# Fitting an antibody Fv to a GIY-YIG domain-containing protein

This site on a GIY-YIG domain-containing protein poses a mixed chemical problem. Its helices, strands and loops present tryptophans, leucines and alanines among acidic and basic residues, so a binder must cover nonpolar surface without leaving charges buried and unpaired.

Target sequence: MGGWVYIMTNKRDGVLYVGVTADIAARVTQHRSGEGAAFCRRYGLKRLVYAEPHDDIRDAIAREKAMKAWKREWKVELIEKANAEWSDLYGTLV

Starting Fv: VH: QVQLQESGPGLVKPSETLSLTCTVSGFSVSLGEWHWVRQAPGKGLEWLGVIFLKGLTVYNTPFTSRLTISVDTSKNQFSLKLSSVTAADTAVYYCARGDMSALLHWGQGTLVTVSS VL: EIVLTQSPDFQSVTPKEKVTITCRASQSVSSWLHWYQQKPDQSPKLLIKHASTLLSGIPSRFSGSGSGTDFTLTINSLEAEDAATYYCQQNYGIEVTFGQGTKLEIK

The predicted pose of the binder on its target:
């Protein structure tokens, strides 16, 4: 079973939420509607700015834990390198 | 059963663009993480970059201004373009599929020589 | 950038001996460290992922250990076919890096 590690935000250089899921389209839809993580609802995190696939959900969970331990500047640098415009990637999922 | 194969010109002139294609079978290019790695003759492995989600790329910092990795889902291929090459870019170029960025499946490699 | 430094660069070894290759990271990579074998004129082959997980089909004489900054690849009883160059690789950070390689030759 595969998995995804992803980053949600509210704006360029905004509040960052790192998550993991087996179904990224469904999970991001929940966050955008306010039905997902309380953190995402509290800060209005509706923009998907980064996502990476993994063949095994257990490996994705381990990666999510590692990325949560990163300094904020590494998370921002990753987004700047992979998605310099901080474009909402949700449309690539649906 | 995943297989990768590099293709492209083996000789490129200085200042031109090196262009390679990796043909993927046994796995959808849309679903994986796809890497380019090179190895200069007698030297070690050098990671160039990765592409996933059809458009998200991370490049090795020295190559950011010269490197483009892209995906063609209709042909199940991904490609490498490296602009403004010099003799220092002479290497065997490998494409690879990552799983958690462990590089599980590798192409056989193709030598690209940069020479007048 | 996370630099991986392998030791030794080169080792001449006798069959059936225990061989140890080390990889030191310039900062913690947790367990996100992988080992590859590359024989002459061949593509690299993944041996061990995530510090210690042996890939299917790899002989049990290979093992990996470590976390953080210090990692070890061990070949418990060297076979002649193990003559190759070995690389460590990390992906804890944003960019992937490889160690410089360790070449093993048979005496």
């Amino acid at each position: 079973m595969g998995g995804w590690v992803y980053i949600m935000t509210n704006k360029r250089d905004g509040v960052l939420y790192v998550g993991v899921t087996a179904d990224i389209a469904a999970r991001v839809t929940q966050h955008r509607s306010g039905e997902g993580a309380a953190f995402c609802r509290r800060y209005g995190l509706k923009r998907l700015v980064y996502a990476e696939p993994h063949d095994d959900i257990r490996d994705a969970i381990a990666r999510e834990k590692a990325m949560k331990a990163w300094k904020r500047e590494w998370k921002v640098e990753l987004i700047e390198k992979a998605n310099a415009e901080w474009s909402d990637l949700y449309g690539t999922l649906v | 059963q995943v297989q990768l194969q590099e293709s492209g010109p083996g000789l490129v002139k200085p200042s031109e663009t090196l262009s390679l294609t990796c043909t993927v079978s046994g796995f959808s290019v849309s679903l994986g993480e796809w890497h380019w790695v090179r190895q200069a003759p007698g030297k070690g492995l050098e990671w160039l970059g990765v592409i996933f989600l059809k458009g998200l790329t991370v490049y090795n910092t020295p190559f950011t201004s010269r490197l483009t990795i892209s995906v063609d889902t209709s042909k199940n291929q991904f490609s490498l373009k490296l602009s403004s090459v010099t003799a220092a870019d002479t290497a065997v170029y490998y494409c690879a599929r990552g799983d958690m960025s462990a590089l599980l499946h590798w192409g056989q490699g193709t030598l690209v020589t940069v020479s007048s | 950038e996370i630099v991986l430094t392998q030791s030794p660069d080169f080792q001449s070894v006798t069959p059936k001996e225990k061989v140890t290759i080390t990889c030191r990271a310039s900062q913690s990579v947790s367990s996100w460290l992988h080992w590859y074998q590359q024989k002459p004129d061949q593509s690299p082959k993944l041996l061990i992922k995530h510090a210690s997980t042996l890939l299917s089909g790899i002989p049990s004489r290979f093992s990996g250990s470590g976390s953080g900054t210090d990692f070890t690849l061990t070949i418990n009883s060297l076979e002649a076919e193990d003559a190759a160059t070995y690389y460590c690789q990390q992906n804890y950070g944003i960019e992937v890096t490889f160690g410089q390689g360790t070449k093993l030759e048979i005496k």

Numbering is sequential along each chain. Every structure and effect on binding here is computed by a predictive model rather than measured. Each variant is compared with its parent, the best design so far.

## Light-chain N91D

Replacing N with D at light-chain position 91, in CDR-L3, has a neutral predicted effect. Both residues make a backbone hydrogen bond to target R63, which plausibly depends little on the side chain. The new acid forms no salt bridge, and N91 stays.

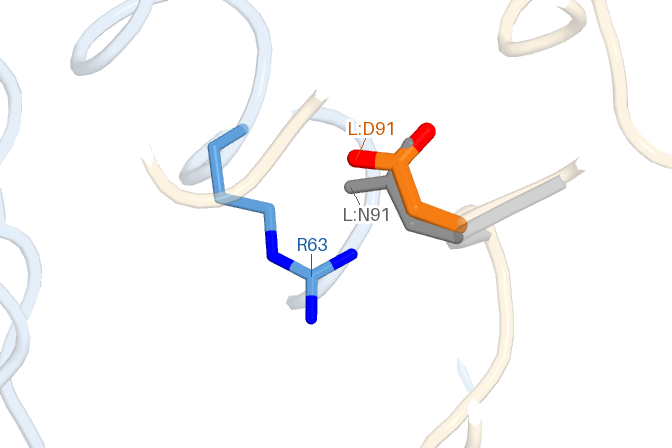
Light-chain N91D beside target R63, with the old side chain gray, the new one orange and target residues blue. The close-ups each come from a single predicted structure, whose polar contacts are dashed; some don't hold up in repeat predictions, and the text doesn't count them.

## Heavy-chain F52I

F to I at heavy-chain position 52, in CDR-H2, leaves predicted binding about the same. Phenylalanine lies along target strand residues Y50, A51, E52 and P53. Isoleucine reaches only E52 and P53, but heavy-chain L53 picks up target A51, perhaps compensating. The parent keeps F52.

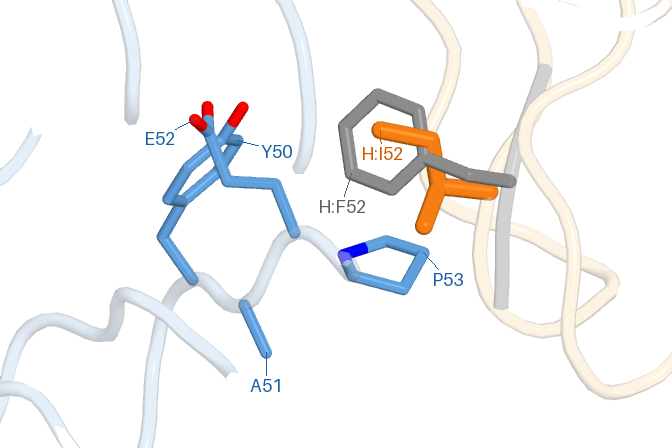
Heavy-chain F52I with target Y50, A51, E52 and P53.

## Light-chain W32L

For W to L at light-chain position 32, in CDR-L1, the predicted effect is strongly positive. Tryptophan rests against target helix residues A62, R63 and A66, whereas leucine meets only A62. Light-chain G93 gains a backbone hydrogen bond to target R63, heavy-chain E33 reaches target P53, and CDR-H3 contacts shift.

The bulky indole may have kept neighboring loops from settling, so touching more residues need not mean fitting better. This variant becomes the parent.

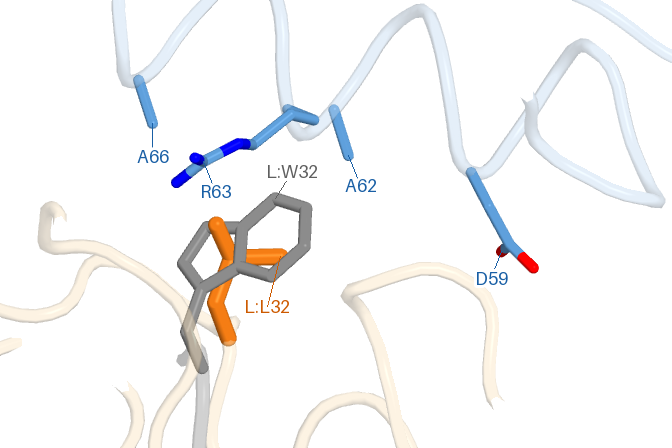
Light-chain W32L with target D59, A62, R63 and A66.

## Heavy-chain L53F

L to F at heavy-chain position 53, in CDR-H2, has a positive predicted effect. Leucine contacts only target W4, while phenylalanine also reaches A51, L89 and L93. The broad, nonpolar ring appears to span this hydrophobic patch between strands and helix. F53 is carried forward.

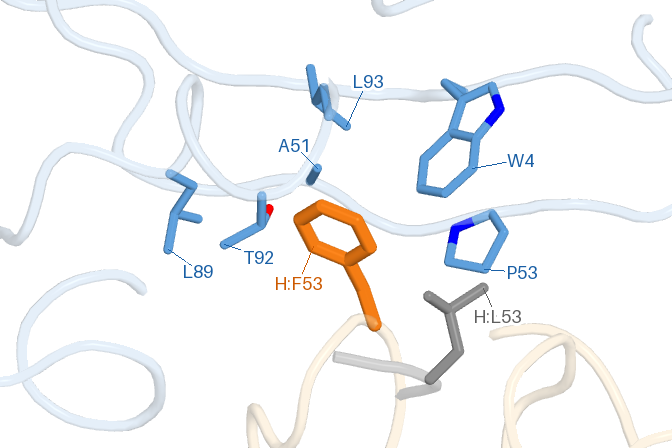
Heavy-chain L53F with target W4, A51, L89 and L93.

## Heavy-chain S101K

The predicted effect of S to K at heavy-chain position 101, in CDR-H3, is negative. Serine only grazes target H54 and D59. Lysine lies against both and against R63, and hydrogen-bonds to the D59 backbone. Confining a flexible cation near an arginine, without a salt bridge, may cost more than these contacts return. S101 stays.

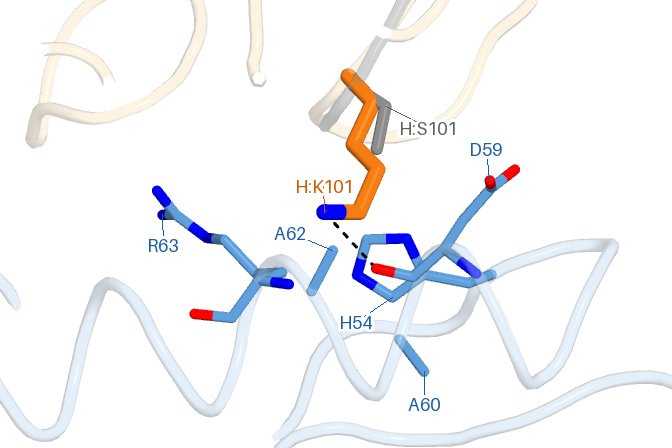
Heavy-chain S101K with target H54, D59 and R63.

## Heavy-chain F53V, D99R and S101N

This variant combines heavy-chain F to V at position 53, D to R at position 99 and S to N at position 101, with a strongly negative predicted effect. Valine loses the hydrophobic patch. In CDR-H3, arginine gives up aspartate's packing against target H54 and merely brushes D56 and D59, while asparagine skims target R63. The salt bridge from light-chain K49 to target D59 also disappears. No single replacement can be blamed, and none is kept.

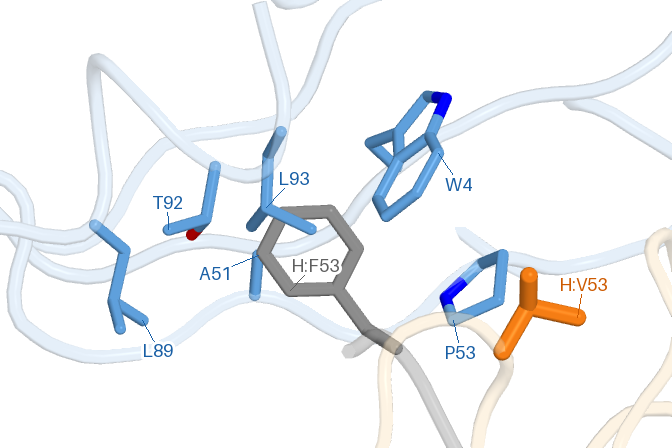
Heavy-chain F53V with target W4, A51, P53, L89 and L93.

## Heavy-chain F53L and D99Q, light-chain L32W

Heavy-chain F to L at position 53 and D to Q at position 99 join light-chain L to W at position 32. The predicted effect is strongly negative. Leucine loses target L89 and L93, glutamine loses target H54, and tryptophan again covers target R63 and A66. Reversing two favorable replacements could explain the decline, leaving glutamine's share unknown. The parent stands.

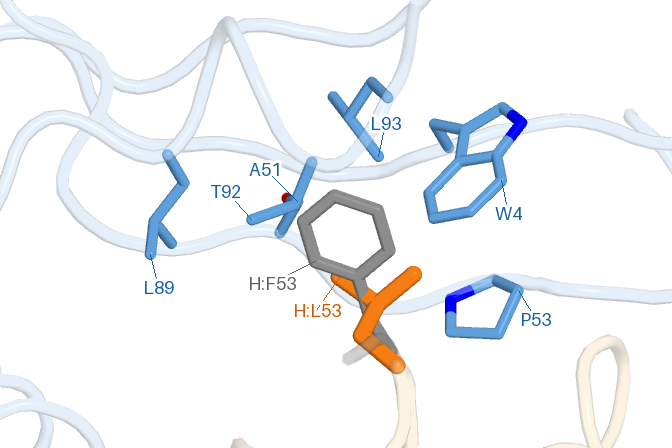
Heavy-chain F53L with target W4, A51, L89 and L93.

## Heavy-chain T57W, light-chain Y92W and G93V

Together, heavy-chain T to W at position 57 and light-chain Y to W at position 92 and G to V at position 93 give a large negative predicted effect. In the parent, the CDR-H2 threonine scarcely reaches target K81 and A82. The CDR-L3 tyrosine nestles against target A66, W70 and W74, and both it and the glycine make backbone hydrogen bonds to target R63.

The variant cannot be placed reliably on the target and is dropped. Added bulk may disrupt CDR-L3, but the replacements cannot be separated here.

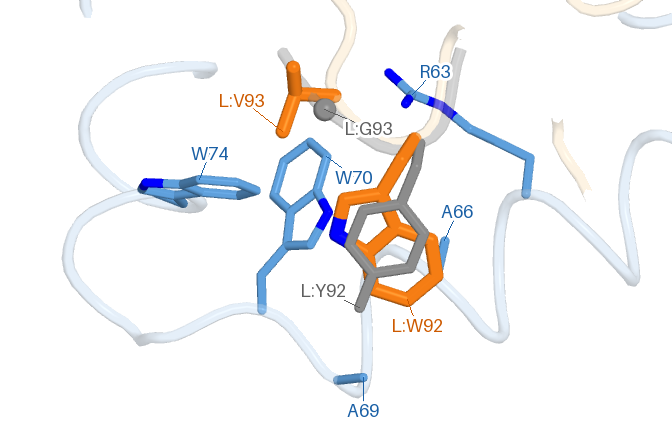
Light-chain Y92W and G93V laid onto the parent's pose, with target R63, A66, W70 and W74.

## Light-chain G93D

On its own, G to D at light-chain position 93 has a strongly negative predicted effect. Glycine makes a backbone hydrogen bond to target R63; with aspartate, the modelled complex is too uncertain to assign contacts. The loop may need glycine's small size or backbone freedom, even with an arginine nearby to attract an acid. G93 stays.

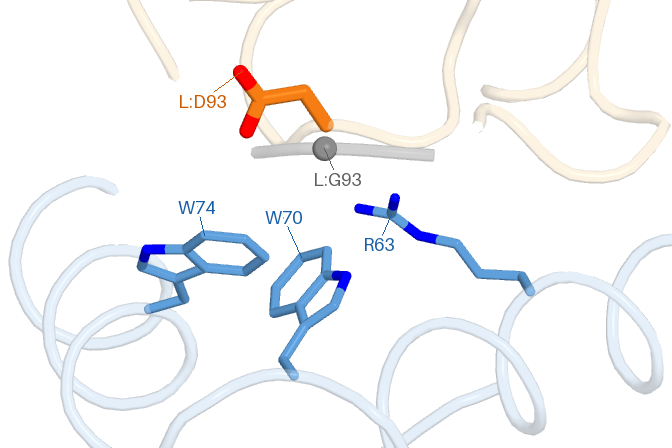
Light-chain G93D with target R63, W70 and W74.

## Heavy-chain F53T

With F to T at heavy-chain position 53, the predicted effect is strongly negative. Threonine holds no lasting target contact, apparently being too short and polar for the patch that phenylalanine covers. A new backbone hydrogen bond from heavy-chain Y59 to target K81 does not make up the loss, and F53 stays.

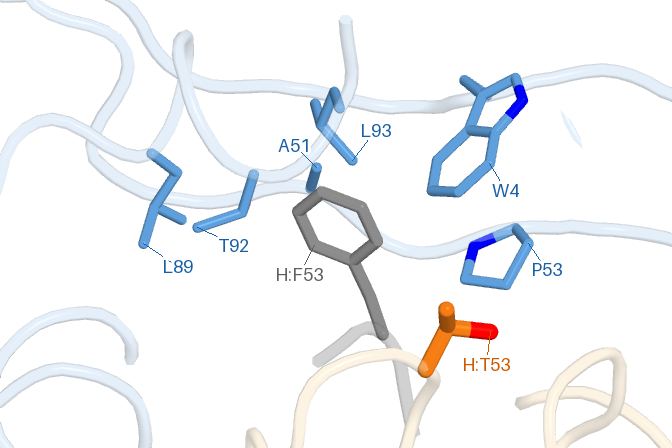
Heavy-chain F53T with target W4, A51, L89 and L93.

## Heavy-chain F53Y

F to Y at heavy-chain position 53 produces a large negative predicted effect. Tyrosine retains target W4 and L93 but loses A51 and L89. Its hydroxyl may be costly to bury or may displace the ring, suggesting that aromatic character alone is insufficient. The parent is unchanged.

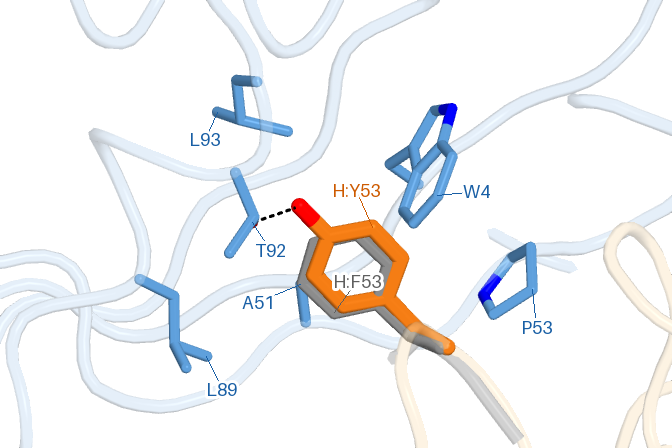
Heavy-chain F53Y with target W4, A51, L89 and L93.

## Heavy-chain F53W and D99H, light-chain G93F

Combining heavy-chain F to W at position 53 and D to H at position 99 with light-chain G to F at position 93 has a strongly negative predicted effect. Tryptophan trades target L89 for P53 and a hydrogen bond to the A51 backbone. Histidine still meets target H54, and phenylalanine keeps the backbone bond to target R63 while adding W74, which light-chain I2 loses.

These contacts do not explain so large a drop, though losing the glycine is a plausible contributor. None of the replacements is kept.

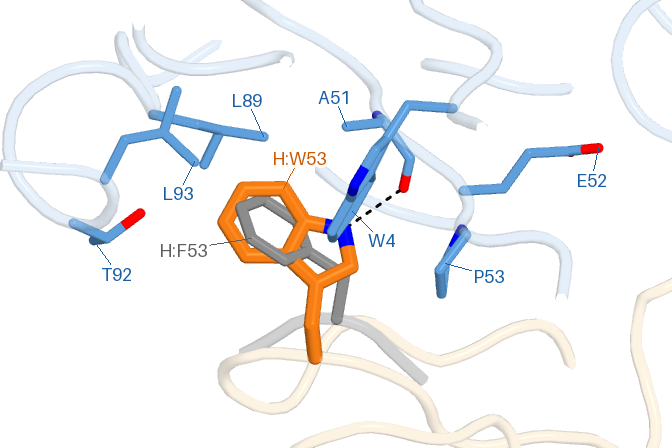
Heavy-chain F53W with target W4, A51, P53, L89 and L93.

## Heavy-chain E33V

The predicted effect of E to V at heavy-chain position 33, in CDR-H1, is positive. Both residues touch target P53, but valine probably suits its nonpolar ring better than a carboxylate that must shed water. Heavy-chain S101 also gains a hydrogen bond to target H54. This variant becomes the parent.

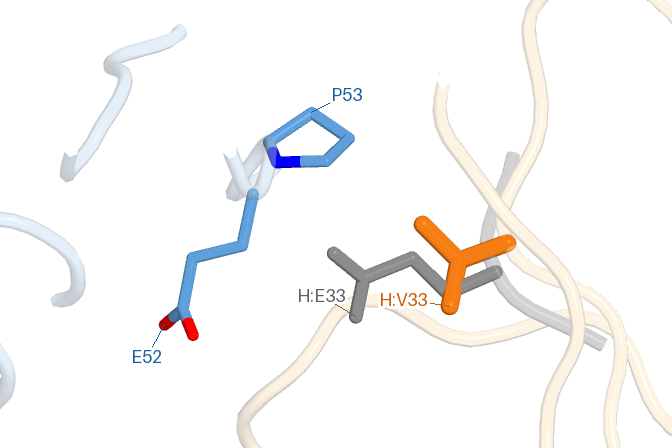
Heavy-chain E33V with target E52 and P53.

## Heavy-chain L56M and A102F, light-chain N91G

Heavy-chain L to M at position 56 and A to F at position 102, with light-chain N to G at position 91, give a positive predicted effect. In CDR-H2, methionine keeps target A82 and L89 and adds A51. In CDR-H3, phenylalanine reaches target D59, where alanine had no stable contact. Glycine preserves the backbone bond to target R63, and heavy-chain D99 takes over from S101 in hydrogen-bonding to target H54.

Broader packing may help, but the credit belongs to the group, and all three are carried forward.

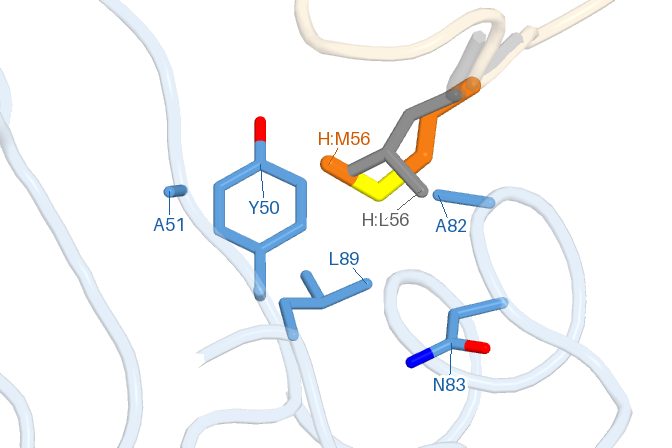
Heavy-chain L56M with target A51, A82 and L89.

## Heavy-chain F52L

For F to L at heavy-chain position 52, the predicted effect is neutral. Both side chains cover target Y50 and E52. As with isoleucine earlier, an aliphatic residue seems adequate along this strand. F52 stays.

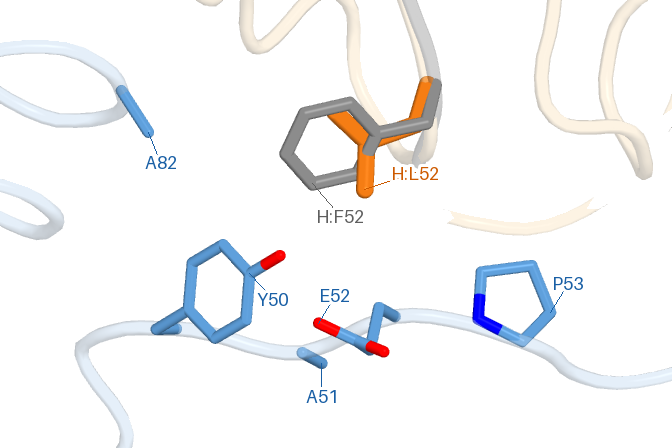
Heavy-chain F52L with target Y50, A51, E52 and P53.

## The resulting design

The best design carries heavy-chain E33V, L53F, L56M and A102F with light-chain W32L and N91G. Its predicted binding is far better than the starting Fv's, and its interface is modelled with confidence.

Final Fv: VH: QVQLQESGPGLVKPSETLSLTCTVSGFSVSLGVWHWVRQAPGKGLEWLGVIFFKGMTVYNTPFTSRLTISVDTSKNQFSLKLSSVTAADTAVYYCARGDMSFLLHWGQGTLVTVSS VL: EIVLTQSPDFQSVTPKEKVTITCRASQSVSSLLHWYQQKPDQSPKLLIKHASTLLSGIPSRFSGSGSGTDFTLTINSLEAEDAATYYCQQGYGIEVTFGQGTKLEIK

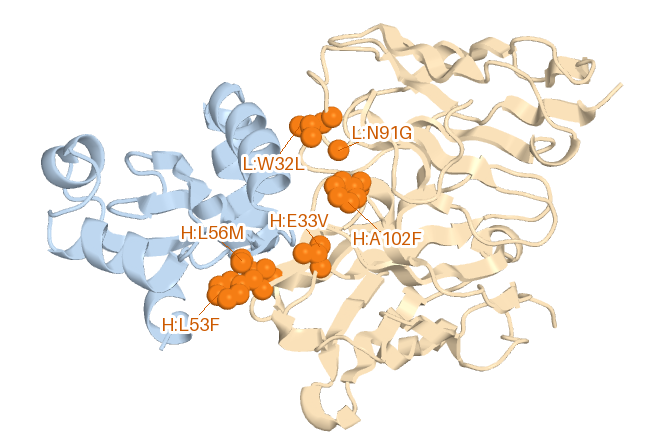
The whole final complex, with the target pale blue, the binder pale orange and side chains that differ from the start as orange spheres.

## What this target wants from a binder

On the heavy chain, the predictions favor phenylalanine at position 53, spanning target W4, A51, L89 and L93, and nonpolar valine at position 33 against target P53. Position 52 tolerates F, I or L. Heavy-chain M56 and F102 are favored as a set with light-chain G91.

On the light chain, they favor leucine over tryptophan at position 32 and glycine at position 93. CDR-L3 makes backbone hydrogen bonds to target R63, while its Y92 and I94 cover target W70 and W74. Modelled salt bridges, not tested by replacement, join heavy-chain R97 to target D55, light-chain K49 to target D59 and light-chain E95 to target K81.

The predictions disfavor short or hydroxyl-bearing side chains at heavy-chain position 53, lysine at heavy-chain position 101, and giving up light-chain G93.